# Mutating a minibinder against a LAGLIDADG endonuclease

The target was a LAGLIDADG endonuclease from an unclassified Gilsonvirus, possibly a single domain of it: MNENDLSYIAGFFDGEGCAYVSNPKASNGKRYPRVLAKIAQNDREVLDWIAELFGFGKVYGKGDGTANMNIVFASKQARKFLTAVEPYLRVKKESVTEILDLHGREPM

The starting design was a 68-residue minibinder: QLEHLSRAERIYLRVRDALGIEALMFVEGDVAIFEGEDIDVVVPLDGDDGEVSRRAVREIRRALRRAQ

This is the structural model for those sequences.
Amino acid sequence: MNENDLSYIAGFFDGEGCAYVSNPKASNGKRYPRVLAKIAQNDREVLDWIAELFGFGKVYGKGDGTANMNIVFASKQARKFLTAVEPYLRVKKESVTEILDLHGREPM
Amino acid sequence: QLEHLSRAERIYLRVRDALGIEALMFVEGDVAIFEGEDIDVVVPLDGDDGEVSRRAVREIRRALRRAQ
Repeated sequence: MNENDLSYIAGFFDGEGCAYVSNPKASNGKRYPRVLAKIAQNDREVLDWIAELFGFGKVYGKGDGTANMNIVFASKQARKFLTAVEPYLRVKKESVTEILDLHGREPM
Repeated sequence: QLEHLSRAERIYLRVRDALGIEALMFVEGDVAIFEGEDIDVVVPLDGDDGEVSRRAVREIRRALRRAQ
């Protein structure tokens, strides 16, 4: 994975992405704050490309054009994705840096 | 007391029973997320409980194979 691809994906995430901490109740009845990253996009081709490049990330949606497709990264994979794009972010850099400072960076 | 099993609980139990392993499961919007040793899997919740559970089992098995 090269710097040009990471820069592009960071710009794409700045425009279309969302990084946040989620704290839902897990199956054992306890809550565990975890990082999530999502990108919503009508064009599944770019989302499939991102998933292929990283080797992870779940692409899903209707696929019939009635709603956005999504790629979702969860937990450790979310931190890996965000860690990789963080240096190239502009719009969301501060918020992503805060999340990663608190929850830990995960190199590829 | 009557016990109300949520959809999430039903899916969790089916997946646990099929795999013979325990992973944490939680729901985030329209996906279920499974976490465990070598498991970090996102499963869309569209379809019935059986369909979702089979999808989850398939994806978790794939994740475990990739970890080898």

The site lay across the target's strands, which presented Tyr20, Ser22, Arg34, Leu36, Lys58, Tyr60, Val72 and Ala74. It also took in the target's loop from Pro24 to Tyr32, and Ser75 with the helical Lys76 and Gln77. The binder met it mainly through three strands.

However plausible they look, all structures and binding effects here were computed, not measured. Each variant was built on, and compared with, the best design so far, called the template. Mutations always refer to the binder.

## Glu35Gln

Glu35, in the binder's second strand, formed a salt bridge with target Arg34 and hydrogen-bonded to target Ser75. The predicted effect of Glu35Gln was much weaker binding, and the starting design remained the template. No reliable pose emerged. Glutamine keeps glutamate's size but lacks its charge, so the salt bridge probably mattered.

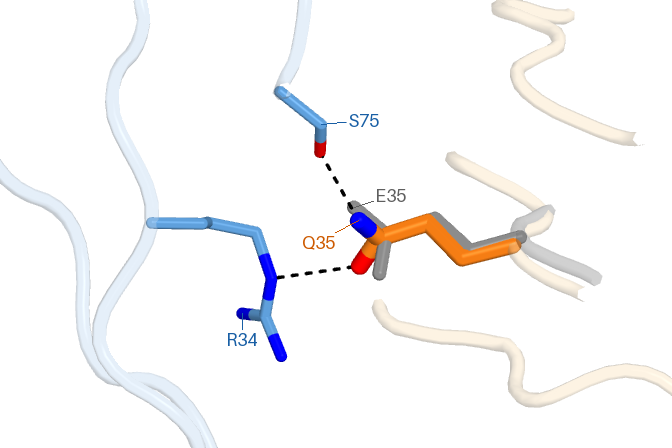
Glu35Gln is shown with target Arg34 and Ser75, with the old side chain gray, the new one orange and target residues blue. Each close-up shows one of several predicted models, with close polar atoms joined by dashes; the description keeps to bonds found in a majority of the models.

## Tyr12Gln, Phe26Ile, Val31Ile and Val42Glu

Tyr12, in the first helix, rested on target Ser27, and first-strand Phe26 on target Pro24, Ala26 and Arg34. Val31 touched target Tyr60, while third-strand Val42 met target Lys58 and Val72. Together, the mutations appeared to disfavor predicted binding strongly and were dropped. The placement became uncertain. Removing aromatic rings or pushing a charge against a valine could each be responsible.

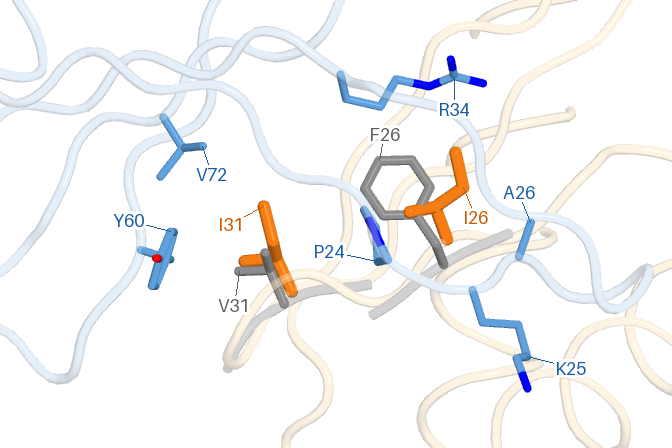
Phe26Ile and Val31Ile are shown with target Pro24, Ala26, Arg34, Tyr60 and Val72.

## Glu28Arg and Glu35Lys

Glu28, in the first strand, hydrogen-bonded to target Tyr20 and Ser22 and lay against target Leu36; Glu35 paired with target Arg34. The double mutation was a large predicted downgrade and was discarded. It yielded no dependable complex, plausibly because both charge reversals brought positive groups to an already basic surface.

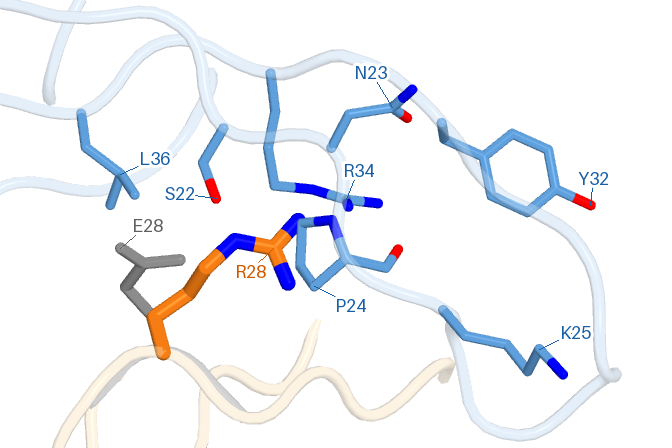
Glu28Arg, overlaid on the template's pose, is shown with target Ser22, Arg34 and Leu36.

## Leu24Phe

Leu24, in the first strand, nestled against Asn28 and Tyr32 of the target's loop. In the Leu24Phe variant, the modelled interaction was greatly weakened, so leucine stayed. The binder could not be placed with confidence. A rigid, flat ring may suit this loop less well than a smaller, branched side chain.

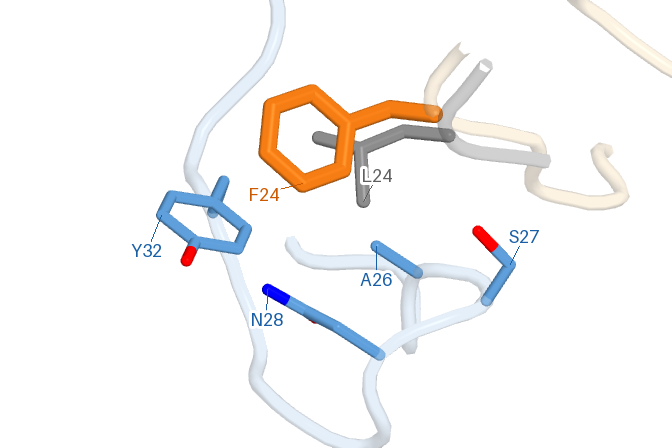
Leu24Phe is shown with target Ala26, Ser27, Asn28 and Tyr32.

## Val31Ile

Val31, in the second strand, leaned on target Tyr60. With Val31Ile, predicted binding was neither stronger nor weaker, and the template stood. Isoleucine kept that contact and reached target Val72, while binder Phe26 picked up target Tyr32. There was apparently room for the extra carbon, but little reward for it.

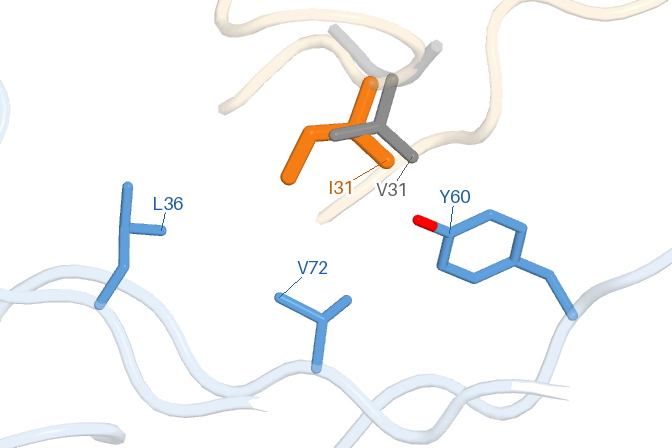
Val31Ile is shown with target Leu36, Tyr60 and Val72.

## Asp40Tyr

Asp40, in the third strand, hydrogen-bonded to the backbone of target Lys76 and Gln77. Taken on its own, Asp40Tyr appeared to disfavor binding in the prediction and was not kept. Tyrosine bonded instead to the backbone of target Ala74 and lay against target Ala74, Ser75 and Gln77. Binder Glu35 lost its packing on target Arg34, suggesting that the bulky ring disturbed its surroundings.

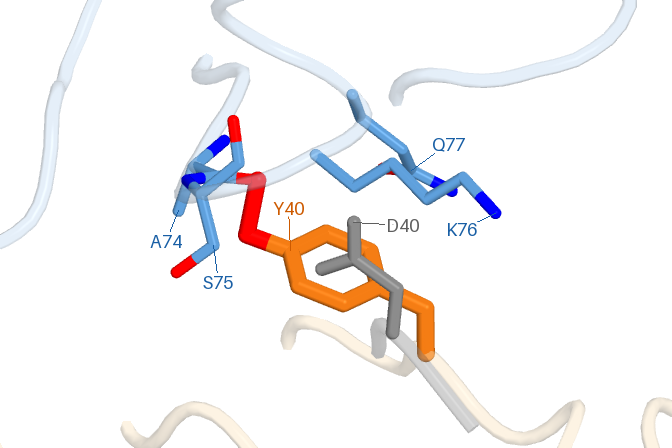
Asp40Tyr is shown with target Ala74 through Gln77.

## Phe26Ala, Glu28Val, Ile33Lys and Asp40Glu

Phe26 covered target Pro24, Ala26 and Arg34, and Glu28 bonded to target Tyr20 and Ser22. Second-strand Ile33 sat on target Ala74, and Asp40 held the target backbone at Lys76 and Gln77. The set amounted to a severe downgrade in predicted binding and was rejected. No credible pose remained. Nonpolar packing and hydrogen bonding were probably both compromised, in unknown shares.

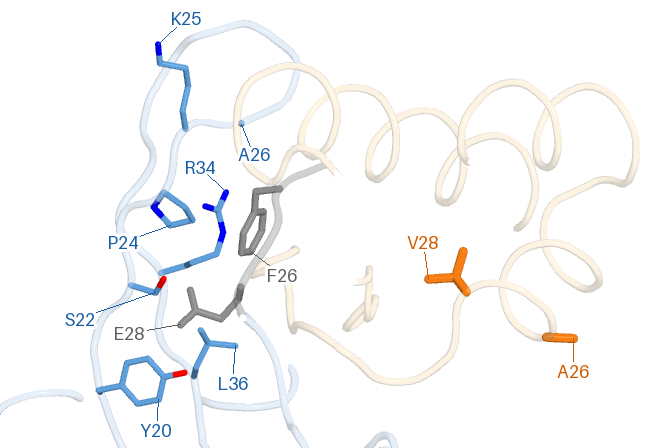
Phe26Ala and Glu28Val, overlaid on the template's pose, are shown with target Tyr20, Ser22, Pro24, Ala26 and Arg34.

## Leu24Trp, Glu35Asp, Asp40Asn and Val42Ile

These replaced the binder's contacts with target Asn28 and Tyr32 (Leu24), Arg34 and Ser75 (Glu35), Lys76 and Gln77 (Asp40), and Lys58 and Val72 (Val42). The computed interaction was greatly weakened, and the variant was set aside. Yet Trp24 kept the loop contacts, Asp35 kept the salt bridge, Asn40 bonded to target Ala74's backbone, and Ile42 added target Phe73 and Ala74. The contacts did not explain the loss.

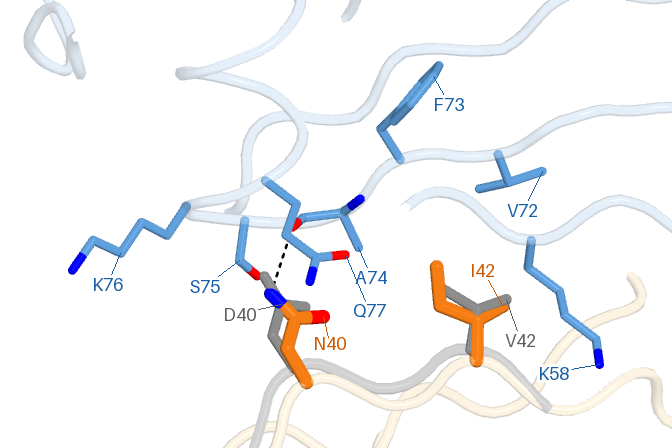
Val42Ile and Asp40Asn are shown with target Lys58 and Val72 through Gln77.

## Leu24Phe, Glu35Gln, Asp40Ser and Val42Phe

The same binder positions were mutated, facing the target's loop, Arg34, Gln77 and Val72, respectively. The expected effect was far weaker binding, and nothing was carried forward. The pose was unresolved. Leu24Phe and Glu35Gln had each been damaging alone, so little could be learned about the other mutations.

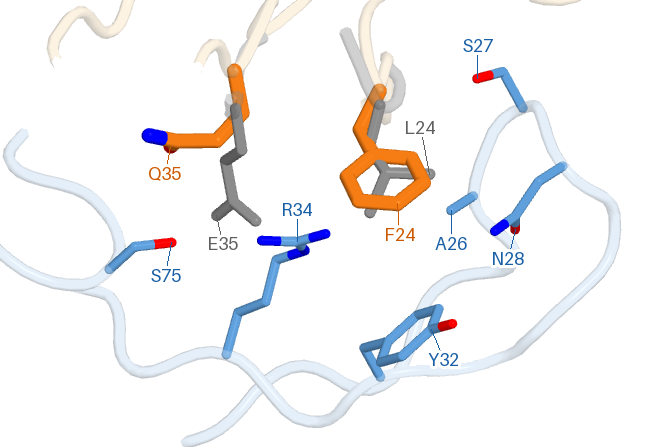
Leu24Phe and Glu35Gln are shown with target Asn28, Tyr32, Arg34 and Ser75.

## Ala23Ser, Met25Ile, Glu28Lys and Asp40Trp

Loop residue Ala23 grazed target Ser27, to which Met25 hydrogen-bonded through its backbone. Glu28 engaged target Tyr20 and Ser22, and Asp40 target Lys76 and Gln77. The combination appeared strongly unfavorable for modelled binding and was dropped. No trustworthy arrangement emerged. Lysine cannot accept hydrogen bonds as glutamate does, and tryptophan may have crowded position 40, but neither was tested alone.

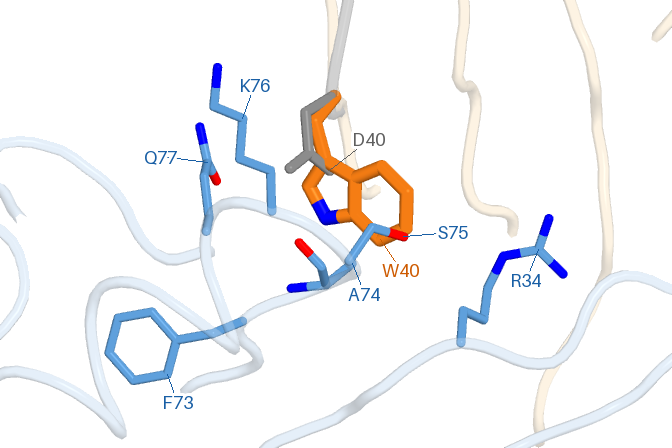
Asp40Trp, overlaid on the template's pose, is shown with target Arg34 and Phe73 through Gln77.

## Asp40Asn

Asp40 bonded to the backbone at target Lys76 and Gln77, where a helix began. Asp40Asn was a predicted upgrade to binding and became the template. Asparagine stayed against target Gln77 but bonded to the backbone of target Ala74. Its amide can donate as well as accept hydrogen bonds, which probably suited this backbone without tyrosine's bulk. Its companion mutations had presumably masked the benefit earlier.

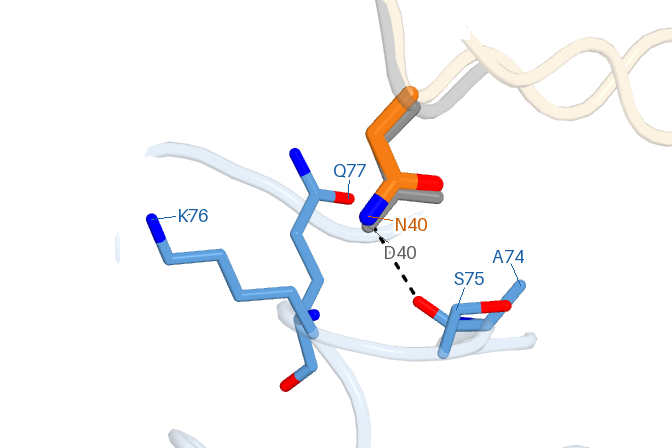
Asp40Asn is shown with target Ala74 through Gln77.

## Glu28Ser and Asn40Met

Glu28 bonded to target Tyr20 and Ser22, and Asn40 to target Ala74's backbone. In this variant, the predicted interaction was sharply weakened, and the template was retained. Serine only skimmed its target neighbors, while methionine lay on target Ser75 and Gln77 without hydrogen bonding. Binder Leu24 also lost target Ala26, and binder Val42 lost target Val72. Giving up both polar anchors probably loosened the fit.

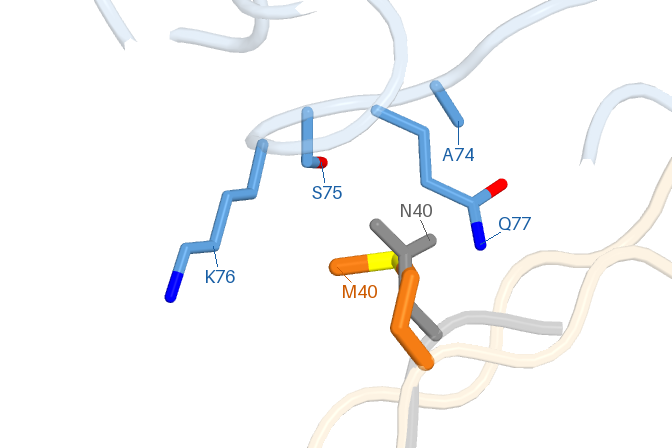
Asn40Met is shown with target Ala74 through Gln77.

## Ala23Ile and Gly50Ile

Ala23 brushed target Ser27, and Gly50, in the second helix, had no lasting target contact. Binding was expected to be neither stronger nor weaker, and the pair was not adopted. Neither isoleucine gained a contact, and binder Val42 slipped off target Val72. Both positions seemed too peripheral for added bulk to count.

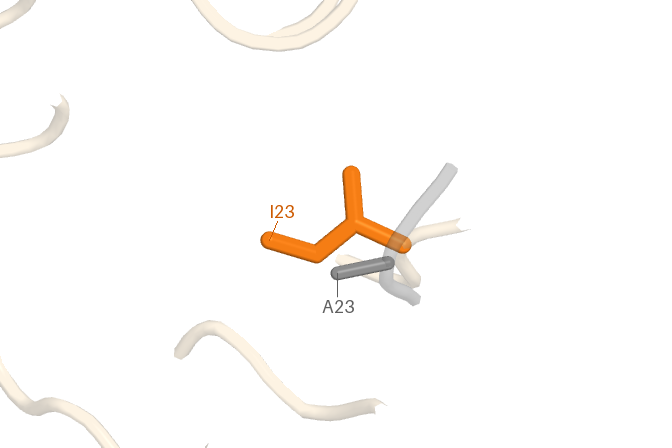
Ala23Ile is shown, with no target residue near enough to draw.

## Glu28Lys and Pro44Arg

Glu28 bonded to target Tyr20 and Ser22, while third-strand Pro44 rested on target Lys58 and Tyr60. Together, these mutations appeared to disfavor computed binding heavily and were discarded. No convincing pose was found. Lost hydrogen bonds at position 28, or repulsion between the new arginine and target Lys58, could account for this.

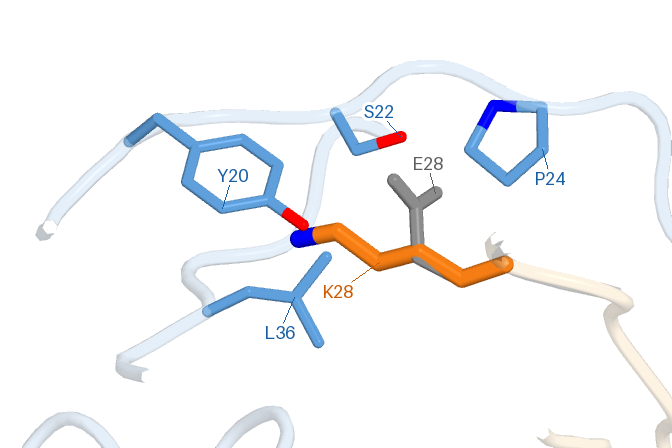
Glu28Lys, overlaid on the template's pose, is shown with target Tyr20, Ser22, Pro24 and Leu36.

## Val31Ile and Arg58Ala

Val31 touched target Tyr60; the binder's Arg58, in the second helix, made no steady target contact. The pair was a predicted upgrade and became the template. Ile31 again reached target Val72, Ala58 stayed clear of the target, and binder Leu24 lost target Ala26. Since Val31Ile had been neutral on the starting design, removing a positive charge may have helped, although Arg58Ala was never tested alone.

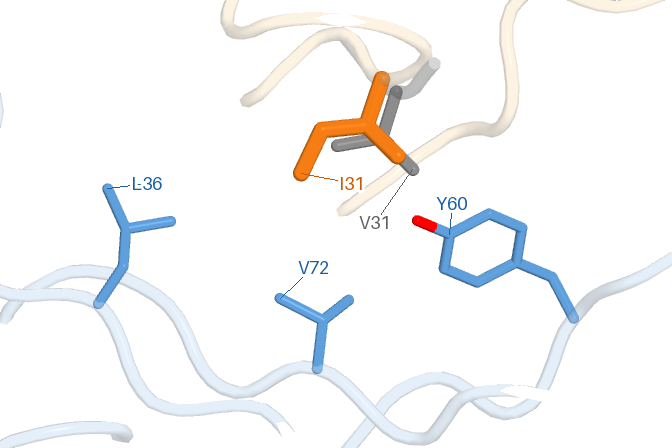
Val31Ile is shown with target Leu36, Tyr60 and Val72.

## Ala23Phe, Asp49Glu, Val52Ile and Arg55Glu

Ala23 lay at the fringe of target Ser27, and the other residues, all in the second helix, had no persistent target contacts. The modelled interaction was strengthened, and this variant became the template. Glu55 took over the salt bridge to target Lys58 from binder Glu59. Binder Leu24 regained target Ala26, and binder Asn40 added hydrogen bonds with target Gln77. Phe23 remained marginal, and Glu49 and Ile52 stayed off the interface. The charge reversal was a plausible contributor, but was not isolated.

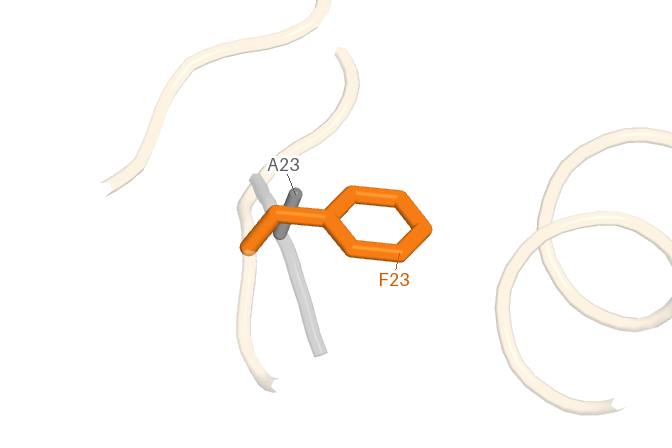
Ala23Phe is shown, with no target residue near enough to draw.

## Asn40Asp

Asn40 now bonded to the backbone of target Ala74 and Gln77. The predicted effect of Asn40Asp was weaker binding, so asparagine stayed. Aspartate kept the bonds with target Gln77 but lost the one to target Ala74, supporting the inference that a compact hydrogen-bond donor suited this position.

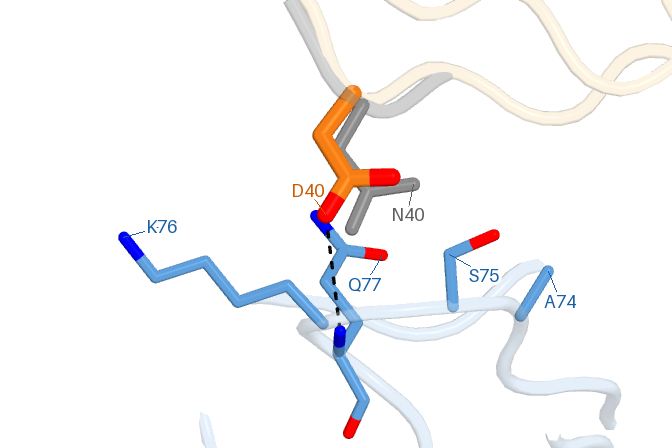
Asn40Asp is shown with target Ala74 through Gln77.

## Leu24Phe, Glu35Asp, Asn40Ser and Glu55Lys

Leu24 touched target Ala26, Asn28 and Tyr32, and Asn40 bonded to target Ala74 and Gln77. Glu35 and Glu55 paired with target Arg34 and Lys58, respectively. The set appeared to disfavor predicted binding strongly and was rejected.

Asp35 kept its salt bridge, but Phe24 lost target Ala26, Ser40 hardly reached the target, and Lys55 disengaged. Binder Phe26 also lost target Ala26 and Tyr32. These losses apparently outweighed binder Glu59's return to target Lys58 and a new backbone bond from binder Phe23 to target Ser27.

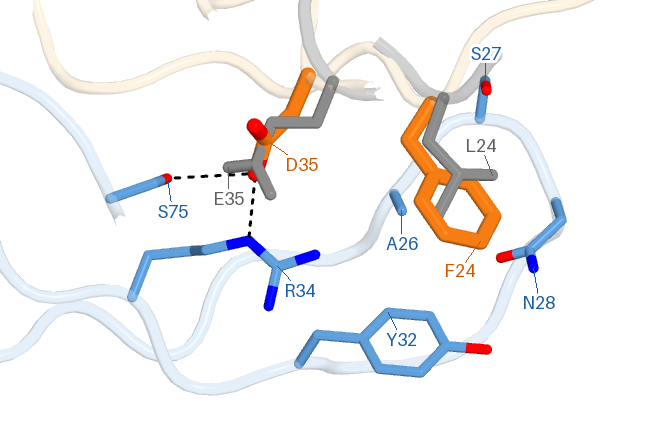
Leu24Phe and Glu35Asp are shown with target Ala26, Asn28, Tyr32, Arg34 and Ser75.

## The final design

The best design overall was: QLEHLSRAERIYLRVRDALGIEFLMFVEGDIAIFEGEDINVVVPLDGDEGEISREAVAEIRRALRRAQ

It carried Ala23Phe, Val31Ile, Asp40Asn, Asp49Glu, Val52Ile, Arg55Glu and Arg58Ala. It was predicted to bind far better than the starting design, with a confidently modelled interface.

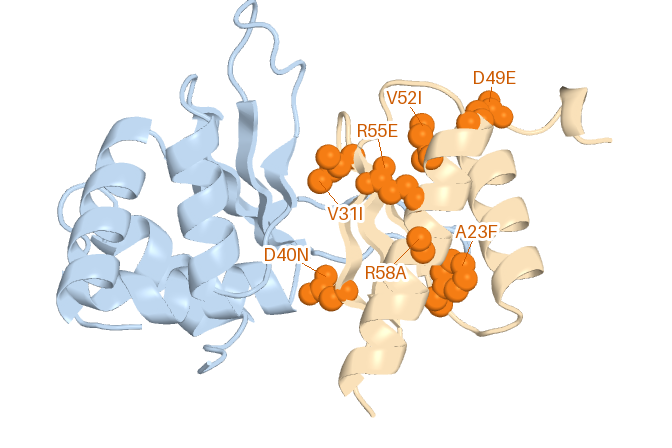
The final complex is shown with the target pale blue, the binder pale orange and the mutated side chains as orange spheres.

## What this target wants from a binder

The predictions favored glutamate at binder position 35, facing target Arg34, and compact, amide-bearing asparagine at 40, beside the target backbone at Ala74 and Gln77. Leucine was preferred to phenylalanine at 24, against the target's loop. Single mutations supported each of these choices.

Combined mutations pointed less directly to glutamate at 28, for target Tyr20 and Ser22, and at 55, for target Lys58. The best models also retained the Met25 backbone bonds to target Ser27 and packing from binder Phe26, Ile33, Val42 and Pro44, with valine or isoleucine acceptable at 31.

The predictions argued against removing the charge at 35, placing aromatic rings at 24 or 40, and bringing positive side chains toward this basic surface. Extra contacts alone did not reliably improve predicted binding.